Binder variants against a gammaproteobacterial response regulator

The target is a two-component system DNA-binding response regulator from Gammaproteobacteria.

Target sequence: MARGEFREDLYYRLNVVSLKIPALAERTEDIPLLANHLLRQAAERHKPFVRAFSTDAMKRLMTASWPGNVRQLVNVIEQCVALTSSPVISDALVEQALEGENTGAANLC

Starting binder sequence: SMRFRRLQRIRRRLRRLRRRAVRLGDRKLVADIDRLLKFVSSLLSKSENKGVPIADEEVNAAQSLYDDLKAKVDAQ

Co-folded model of the target and the binder:
């Protein structure tokens, strides 16, 4: 064991502050783990009844282009949690949330 | 089917848990149990009456929610 303090504070800073992940569209295999993590965080804060994405919802998340990268993924998931009445988020709701993100003011220009 | 029988078991356990929550007088916990009962009962009805398949993620969500509710009742 090199040092007890070795890089634990660096790990925090890399995780919280500095590292941008590469484009999500280039790392689609990371999406299920990241999306489920983000879902759990959003649901614990506001709607603990929400527990999972349906298989089709996850497939849709994995095939999206994600021009807003992780920030867009966070916003889509928070919108799904806010709007769902089911413990399992549907692909239709994911599609609706993706369309809202893509049709914002940036798309009109 | 196995998923159907798992949900039936969860529904029976929820009904028992609900009776405990009523005896405790915890109205929020009873409401949370009823919300999950509605979800589980809807899945069972759609499967039996309309042949809609029950998905693994639906059973897993129901089980996970049941476990959380049971822990809350047990902590009383």
């Amino acid at each position: 064991m090199a040092r007890g303090e070795f890089r634990e504070d660096l790990y925090y800073r890399l995780n919280v502050v500095s590292l941008k992940i590469p484009a999500l569209a280039e790392r689609t295999e990371d999406i299920p783990l990241l999306a489920n993590h983000l879902l759990r965080q959003a649901a614990e804060r506001h709607k603990p009844f929400v527990r999972a994405f349906s298989t089709d919802a996850m497939k849709r998340l994995m095939t999206a282009s994600w021009p807003g990268n992780v920030r867009q993924l966070v916003n889509v998931i928070e919108q799904c949690v806010a709007l769902t009445s089911s413990p399992v988020i549907s692909d239709a709701l994911v599609e609706q949330a993706l369309e809202g993100e893509n049709t914002g003011a940036a798309n009109l220009c | 089917s196995m998923r159907f029988r798992r949900l039936q078991r969860i529904r029976r356990r929820l009904r028992r848990l609900r009776r405990r929550a009523v005896r405790l007088g915890d109205r929020k916990l009873v409401a949370d149990i009823d919300r999950l009962l509605k979800f589980v009962s809807s899945l069972l009805s759609k499967s039996e009456n309309k042949g809609v398949p029950i998905a693994d993620e639906e059973v897993n969500a129901a089980q996970s929610l049941y476990d959380d509710l049971k822990a809350k009742v047990d902590a009383q």

All structures and changes in binding described here are computed predictions, not measurements.

1. The first step is D68F, on binder helix 3, where the aspartate forms a salt bridge with target R51. The binding prediction for D68F is a large loss against the starting design. The binder no longer takes a well-defined position on the target, probably because a bulky, neutral ring cannot replace the charge pairing. The starting design remains the running best.

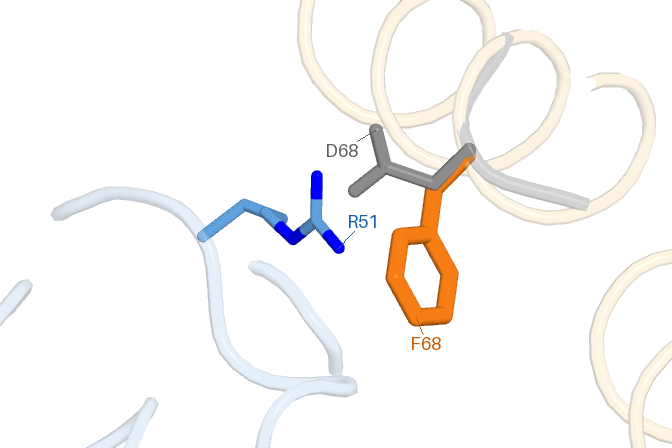
D68F beside target R51, overlaid on the earlier design's pose, with the old side chain gray, the new one orange and the target residue blue. Here and below, any dashes link polar atoms that lie close in one sampled model; the text follows the consensus of the predictions, so the two can differ.

2. L65T replaces a helix 3 leucine that rests against target F49, R51 and P87. With L65T in place, the binder is predicted to fall far below the running best. No reliable bound arrangement emerges. Threonine is shorter and more polar, and likely cannot fill the space between these residues.

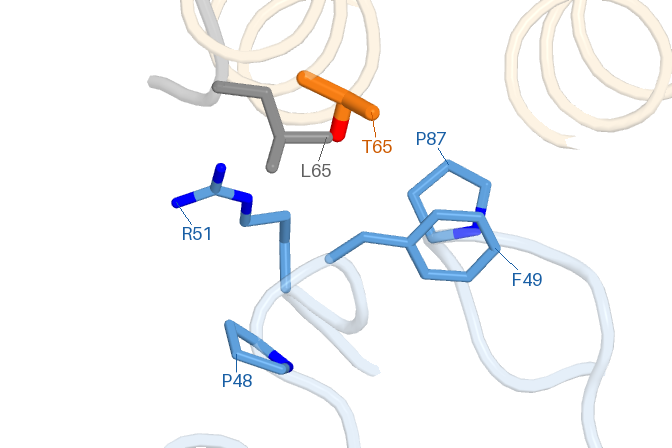
L65T with target P48, F49, R51 and P87.

3. A61I enlarges a helix 3 alanine that lies against target R51. The A61I form is expected to grip the target far less tightly. Its placement becomes uncertain, which suggests that there is room here for a methyl group but not for a branched side chain.

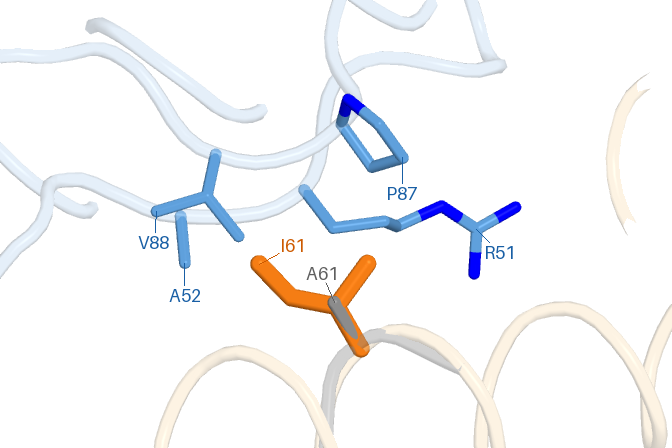
A61I overlaid on the earlier design's pose, with target R51, A52, P87 and V88.

4. D68E lengthens the binder's salt-bridge partner for target R51 by one methylene group. The computed result for D68E is a loss of binding. The complex cannot be modelled with confidence even though the charge is kept, so the reach of the carboxylate probably matters too.

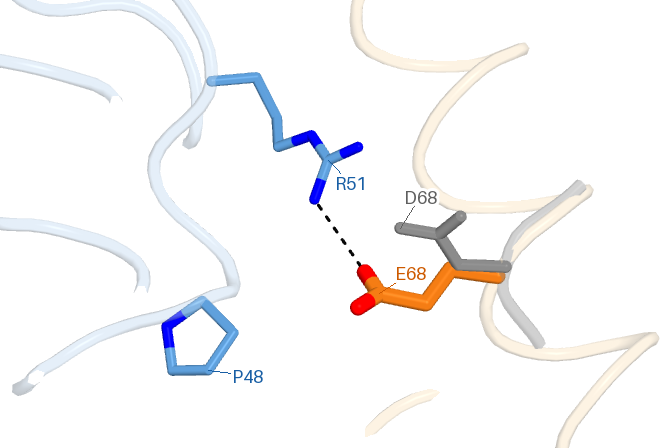
D68E with target P48 and R51.

5. F39W changes a helix 2 phenylalanine that contacts target P87. With F39W in place, the binder is predicted to outbind the running best by a wide margin. The tryptophan keeps the P87 contact and also reaches target V88, so its larger ring plausibly covers more of this nonpolar stretch of loop. F39W is carried forward.

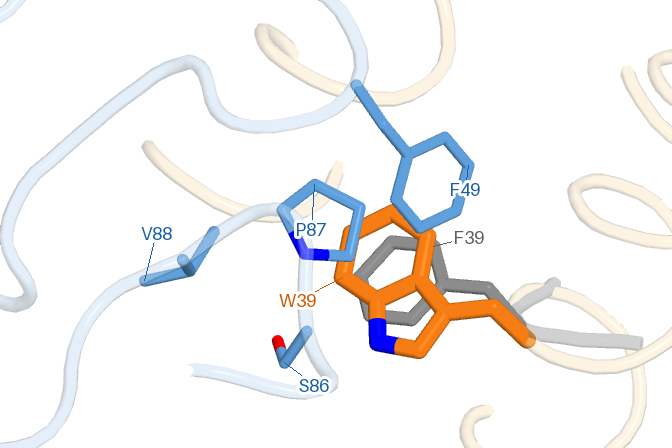
F39W with target F49, S86, P87 and V88.

6. L43V shortens a helix 2 leucine that makes no lasting contact with the target. The L43V form is modelled as gripping the target more tightly. Valine makes no lasting contact either, so the contacts do not explain the gain. The running best now carries F39W/L43V.

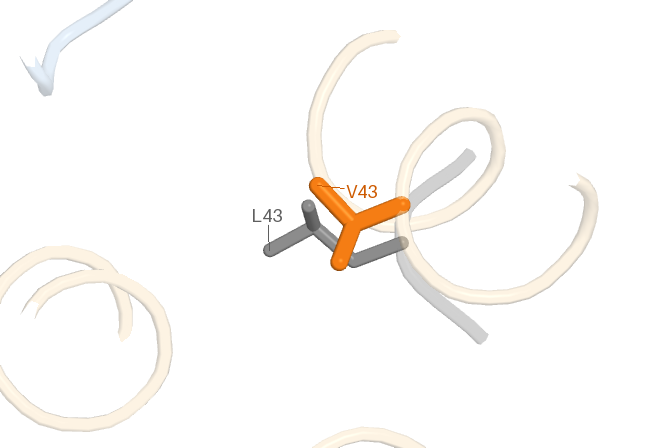
L43V, with no target residue near enough to be drawn.

7. L65D puts an acid where the binder's leucine meets target F49, R51 and P87. The binding prediction for L65D is a large loss. The binder finds no dependable position. Although an arginine is nearby, burying a charge beside phenylalanine and proline probably costs more than any pairing returns.

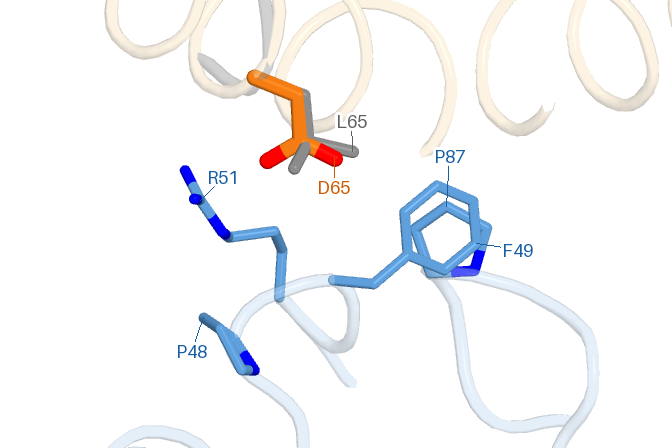
L65D overlaid on the earlier design's pose, with target P48, F49, R51 and P87.

8. L65M offers target F49, R51 and P87 a different nonpolar side chain in place of the same leucine. With L65M, the binder is expected to underperform the running best severely. Its docking is unresolved. Hydrophobicity alone seems insufficient, as flexible, unbranched methionine may not reproduce the fit of leucine.

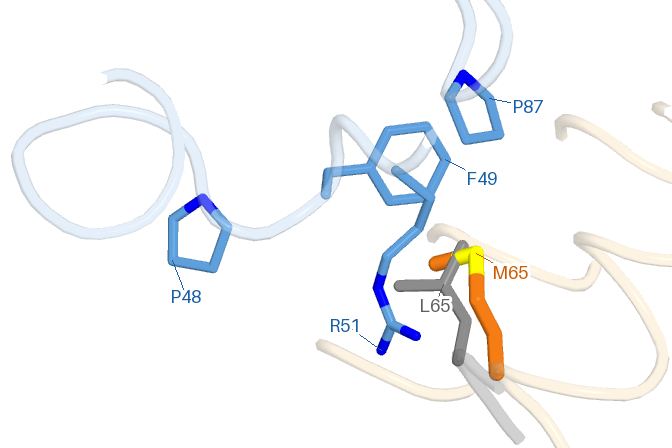
L65M with target P48, F49, R51 and P87.

9. R35F replaces a helix 2 arginine that lies against target F49. The R35F form is predicted to hold the target far less tightly. The new ring touches target F49, S85 and P87, but binder L36 loses its contact with F49. Touching more residues need not help: the disturbed packing or the missing positive charge may outweigh the additions.

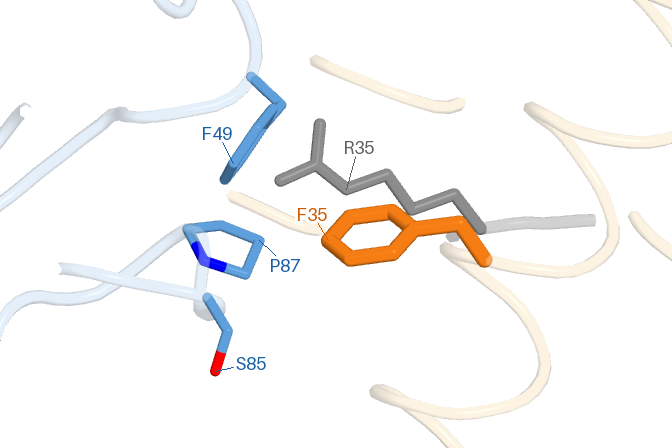
R35F with target F49, S85 and P87.

10. L36K changes the neighbouring binder leucine, which also contacts target F49. The computed result for L36K is a large loss of binding. No trustworthy bound structure results, likely because a charged, flexible lysine makes a poor nonpolar cover for the aromatic ring.

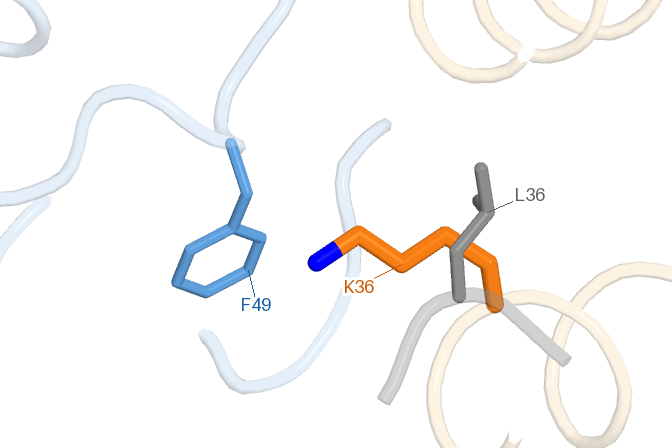
L36K with target F49.

11. R35E reverses the charge of the binder arginine beside target F49. With R35E in place, the binder is predicted to trail the running best by a long way. Glutamate still lies against F49, so the contacts alone do not explain the drop. Both mutations at this position remove a positive charge, which hints that the charge is useful.

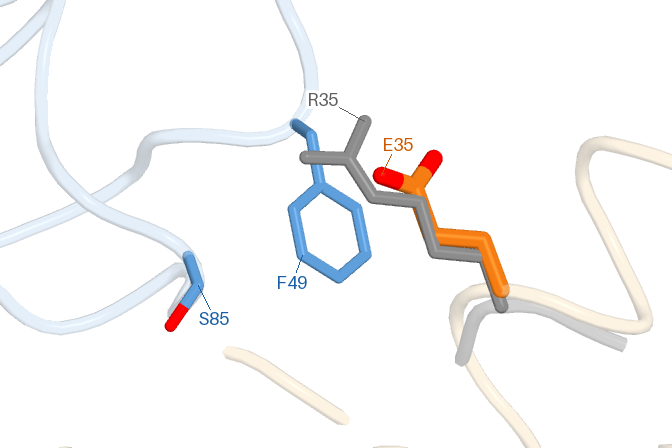
R35E with target F49 and S85.

12. L69Y replaces a helix 3 leucine that has no persistent contact with the target. The L69Y form is expected to grip the target more tightly. The tyrosine only grazes target F49. It may help shield the edge of that ring, though so light a contact is a tentative explanation. The running best becomes F39W/L43V/L69Y.

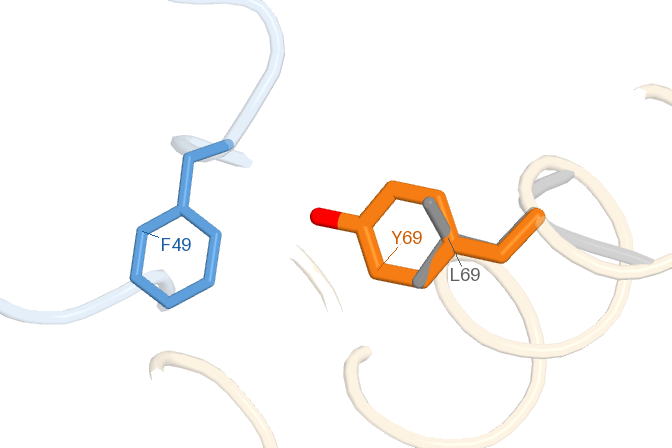
L69Y with target F49.

13. L65Y brings an aromatic ring to the binder position enclosed by target F49, R51 and P87. The binding prediction for L65Y is a large loss. The binder cannot be placed reliably, and tyrosine is probably too bulky for a space that suits leucine.

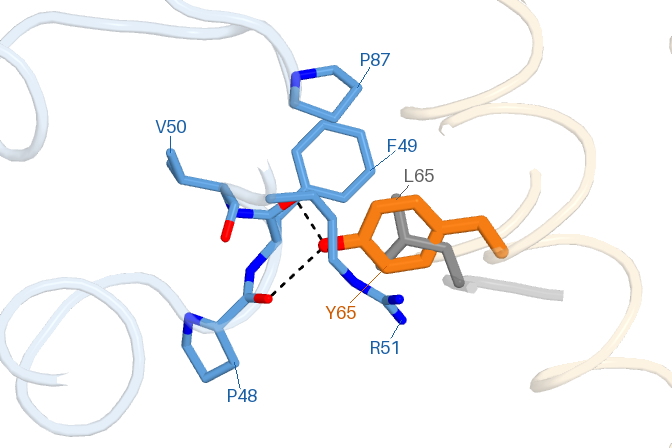
L65Y with target P48, F49, V50, R51 and P87.

14. A31K changes a helix 2 alanine that does not consistently touch the target. With A31K in place, the binder is predicted to roughly match the running best. Lysine also forms no stable contact, and presumably sits in solvent. The mutation is not carried forward.

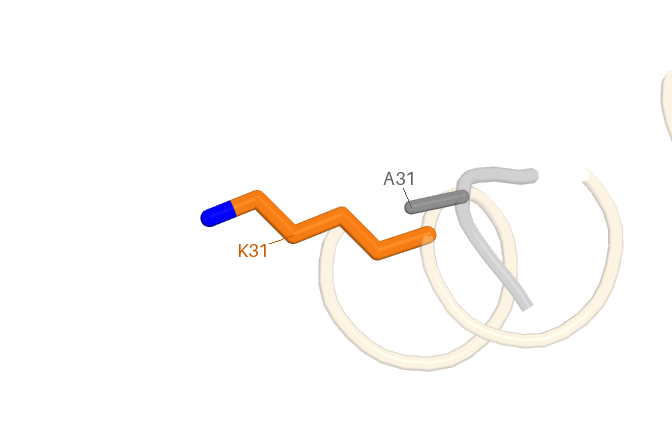
A31K, with no target residue near enough to be drawn.

15. L65E exchanges the binder leucine that contacts target F49, R51 and P87 for glutamate. The E65 form of the binder is modelled as holding the target far more weakly. It has no settled binding position. As with aspartate, the likely cause is a charge in a place that needs close nonpolar packing.

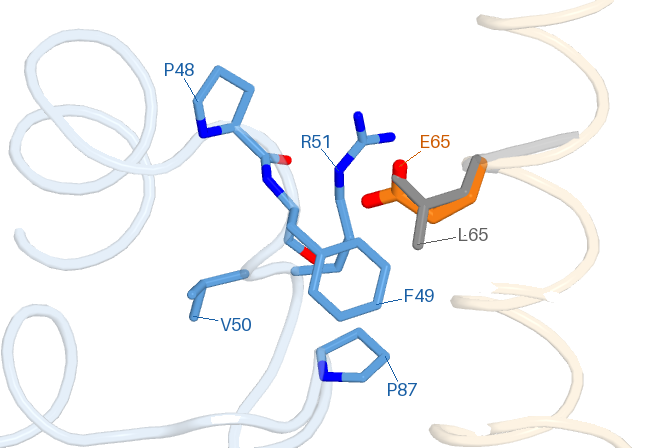
L65E overlaid on the earlier design's pose, with target P48, F49, V50, R51 and P87.

16. S64L replaces a helix 3 serine that hydrogen-bonds to target R51. The computed result for S64L is a large loss of binding. Leucine merely brushes R51 and has no side-chain oxygen to accept the bond, which suggests that the small polar group helps hold the arginine in place.

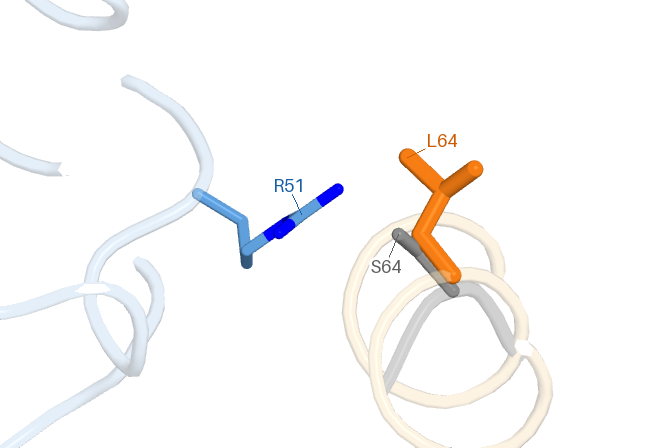
S64L with target R51.

17. A61Y substitutes a large ring for the binder methyl group next to target R51. With A61Y in place, the binder is expected to fall far short of the running best. Its position on the target is again uncertain. Isoleucine and tyrosine differ in shape and polarity but both exceed alanine in size, so crowding is the likely shared cause.

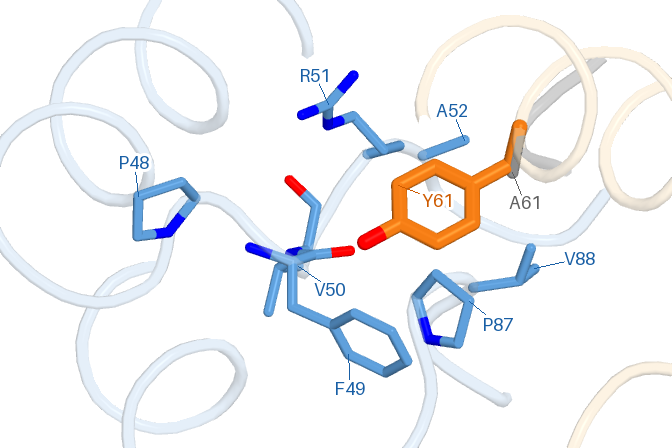
A61Y overlaid on the earlier design's pose, with target P48, F49, V50, R51, A52, P87 and V88.

18. D68L swaps the binder aspartate paired with target R51 for a nonpolar residue of similar shape. The D68L form is predicted to grip the target less tightly. Leucine makes only glancing contact with target P48 and R51, and the salt bridge is gone. Taken with D68F and D68E, this suggests that the position needs both a negative charge and a short reach.

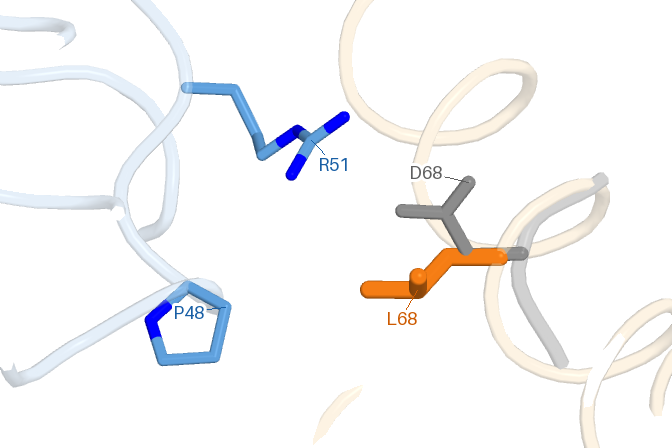
D68L with target P48 and R51.

The best design overall is F39W/L43V/L69Y, which has a confidently modelled interface and is predicted to bind far better than the starting design.

Final binder sequence: SMRFRRLQRIRRRLRRLRRRAVRLGDRKLVADIDRLLKWVSSVLSKSENKGVPIADEEVNAAQSLYDDYKAKVDAQ

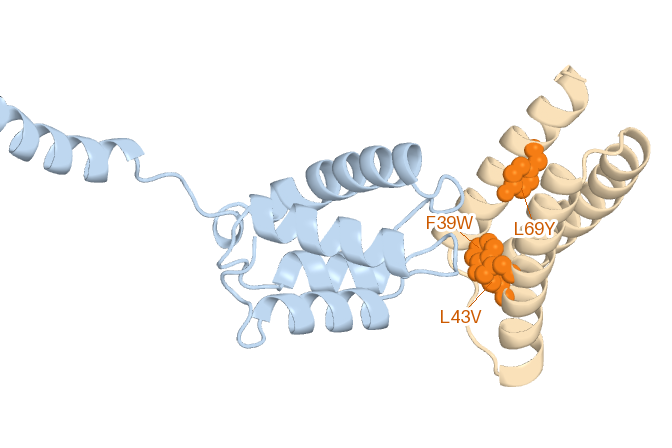
The whole final complex, with the target pale blue, the binder pale orange and the side chains changed by F39W/L43V/L69Y as orange spheres.

The predictions favor a binder whose helices 2 and 3 cover two target loop segments, one bearing F49 and R51 and the other running from S86 to V88. Binder L65 touches both segments, and leucine is strongly preferred there over every alternative tried, whether polar, acidic, aromatic or flexible and nonpolar. Around target R51, the favored binder residues are a small alanine at 61, a hydrogen-bonding serine at 64 and a short acid at 68. Binder E57 lies against target S54 and hydrogen-bonds to the backbone and side chain of target T55, although no step tests its importance.

On helix 2, the predictions favor arginine at 35 and leucine at 36 against target F49. The largest predicted gain comes from tryptophan at 39, which covers target P87 and V88 and, in the final model, also hydrogen-bonds to target S86. Binder V43 and Y69 are favored as well, for reasons the contacts leave largely open. The changes to avoid, by these predictions, are replacing binder L65, adding bulk at 61, putting a charge at 36, removing the arginine at 35, and altering the polar partners of target R51 at binder positions 64 and 68.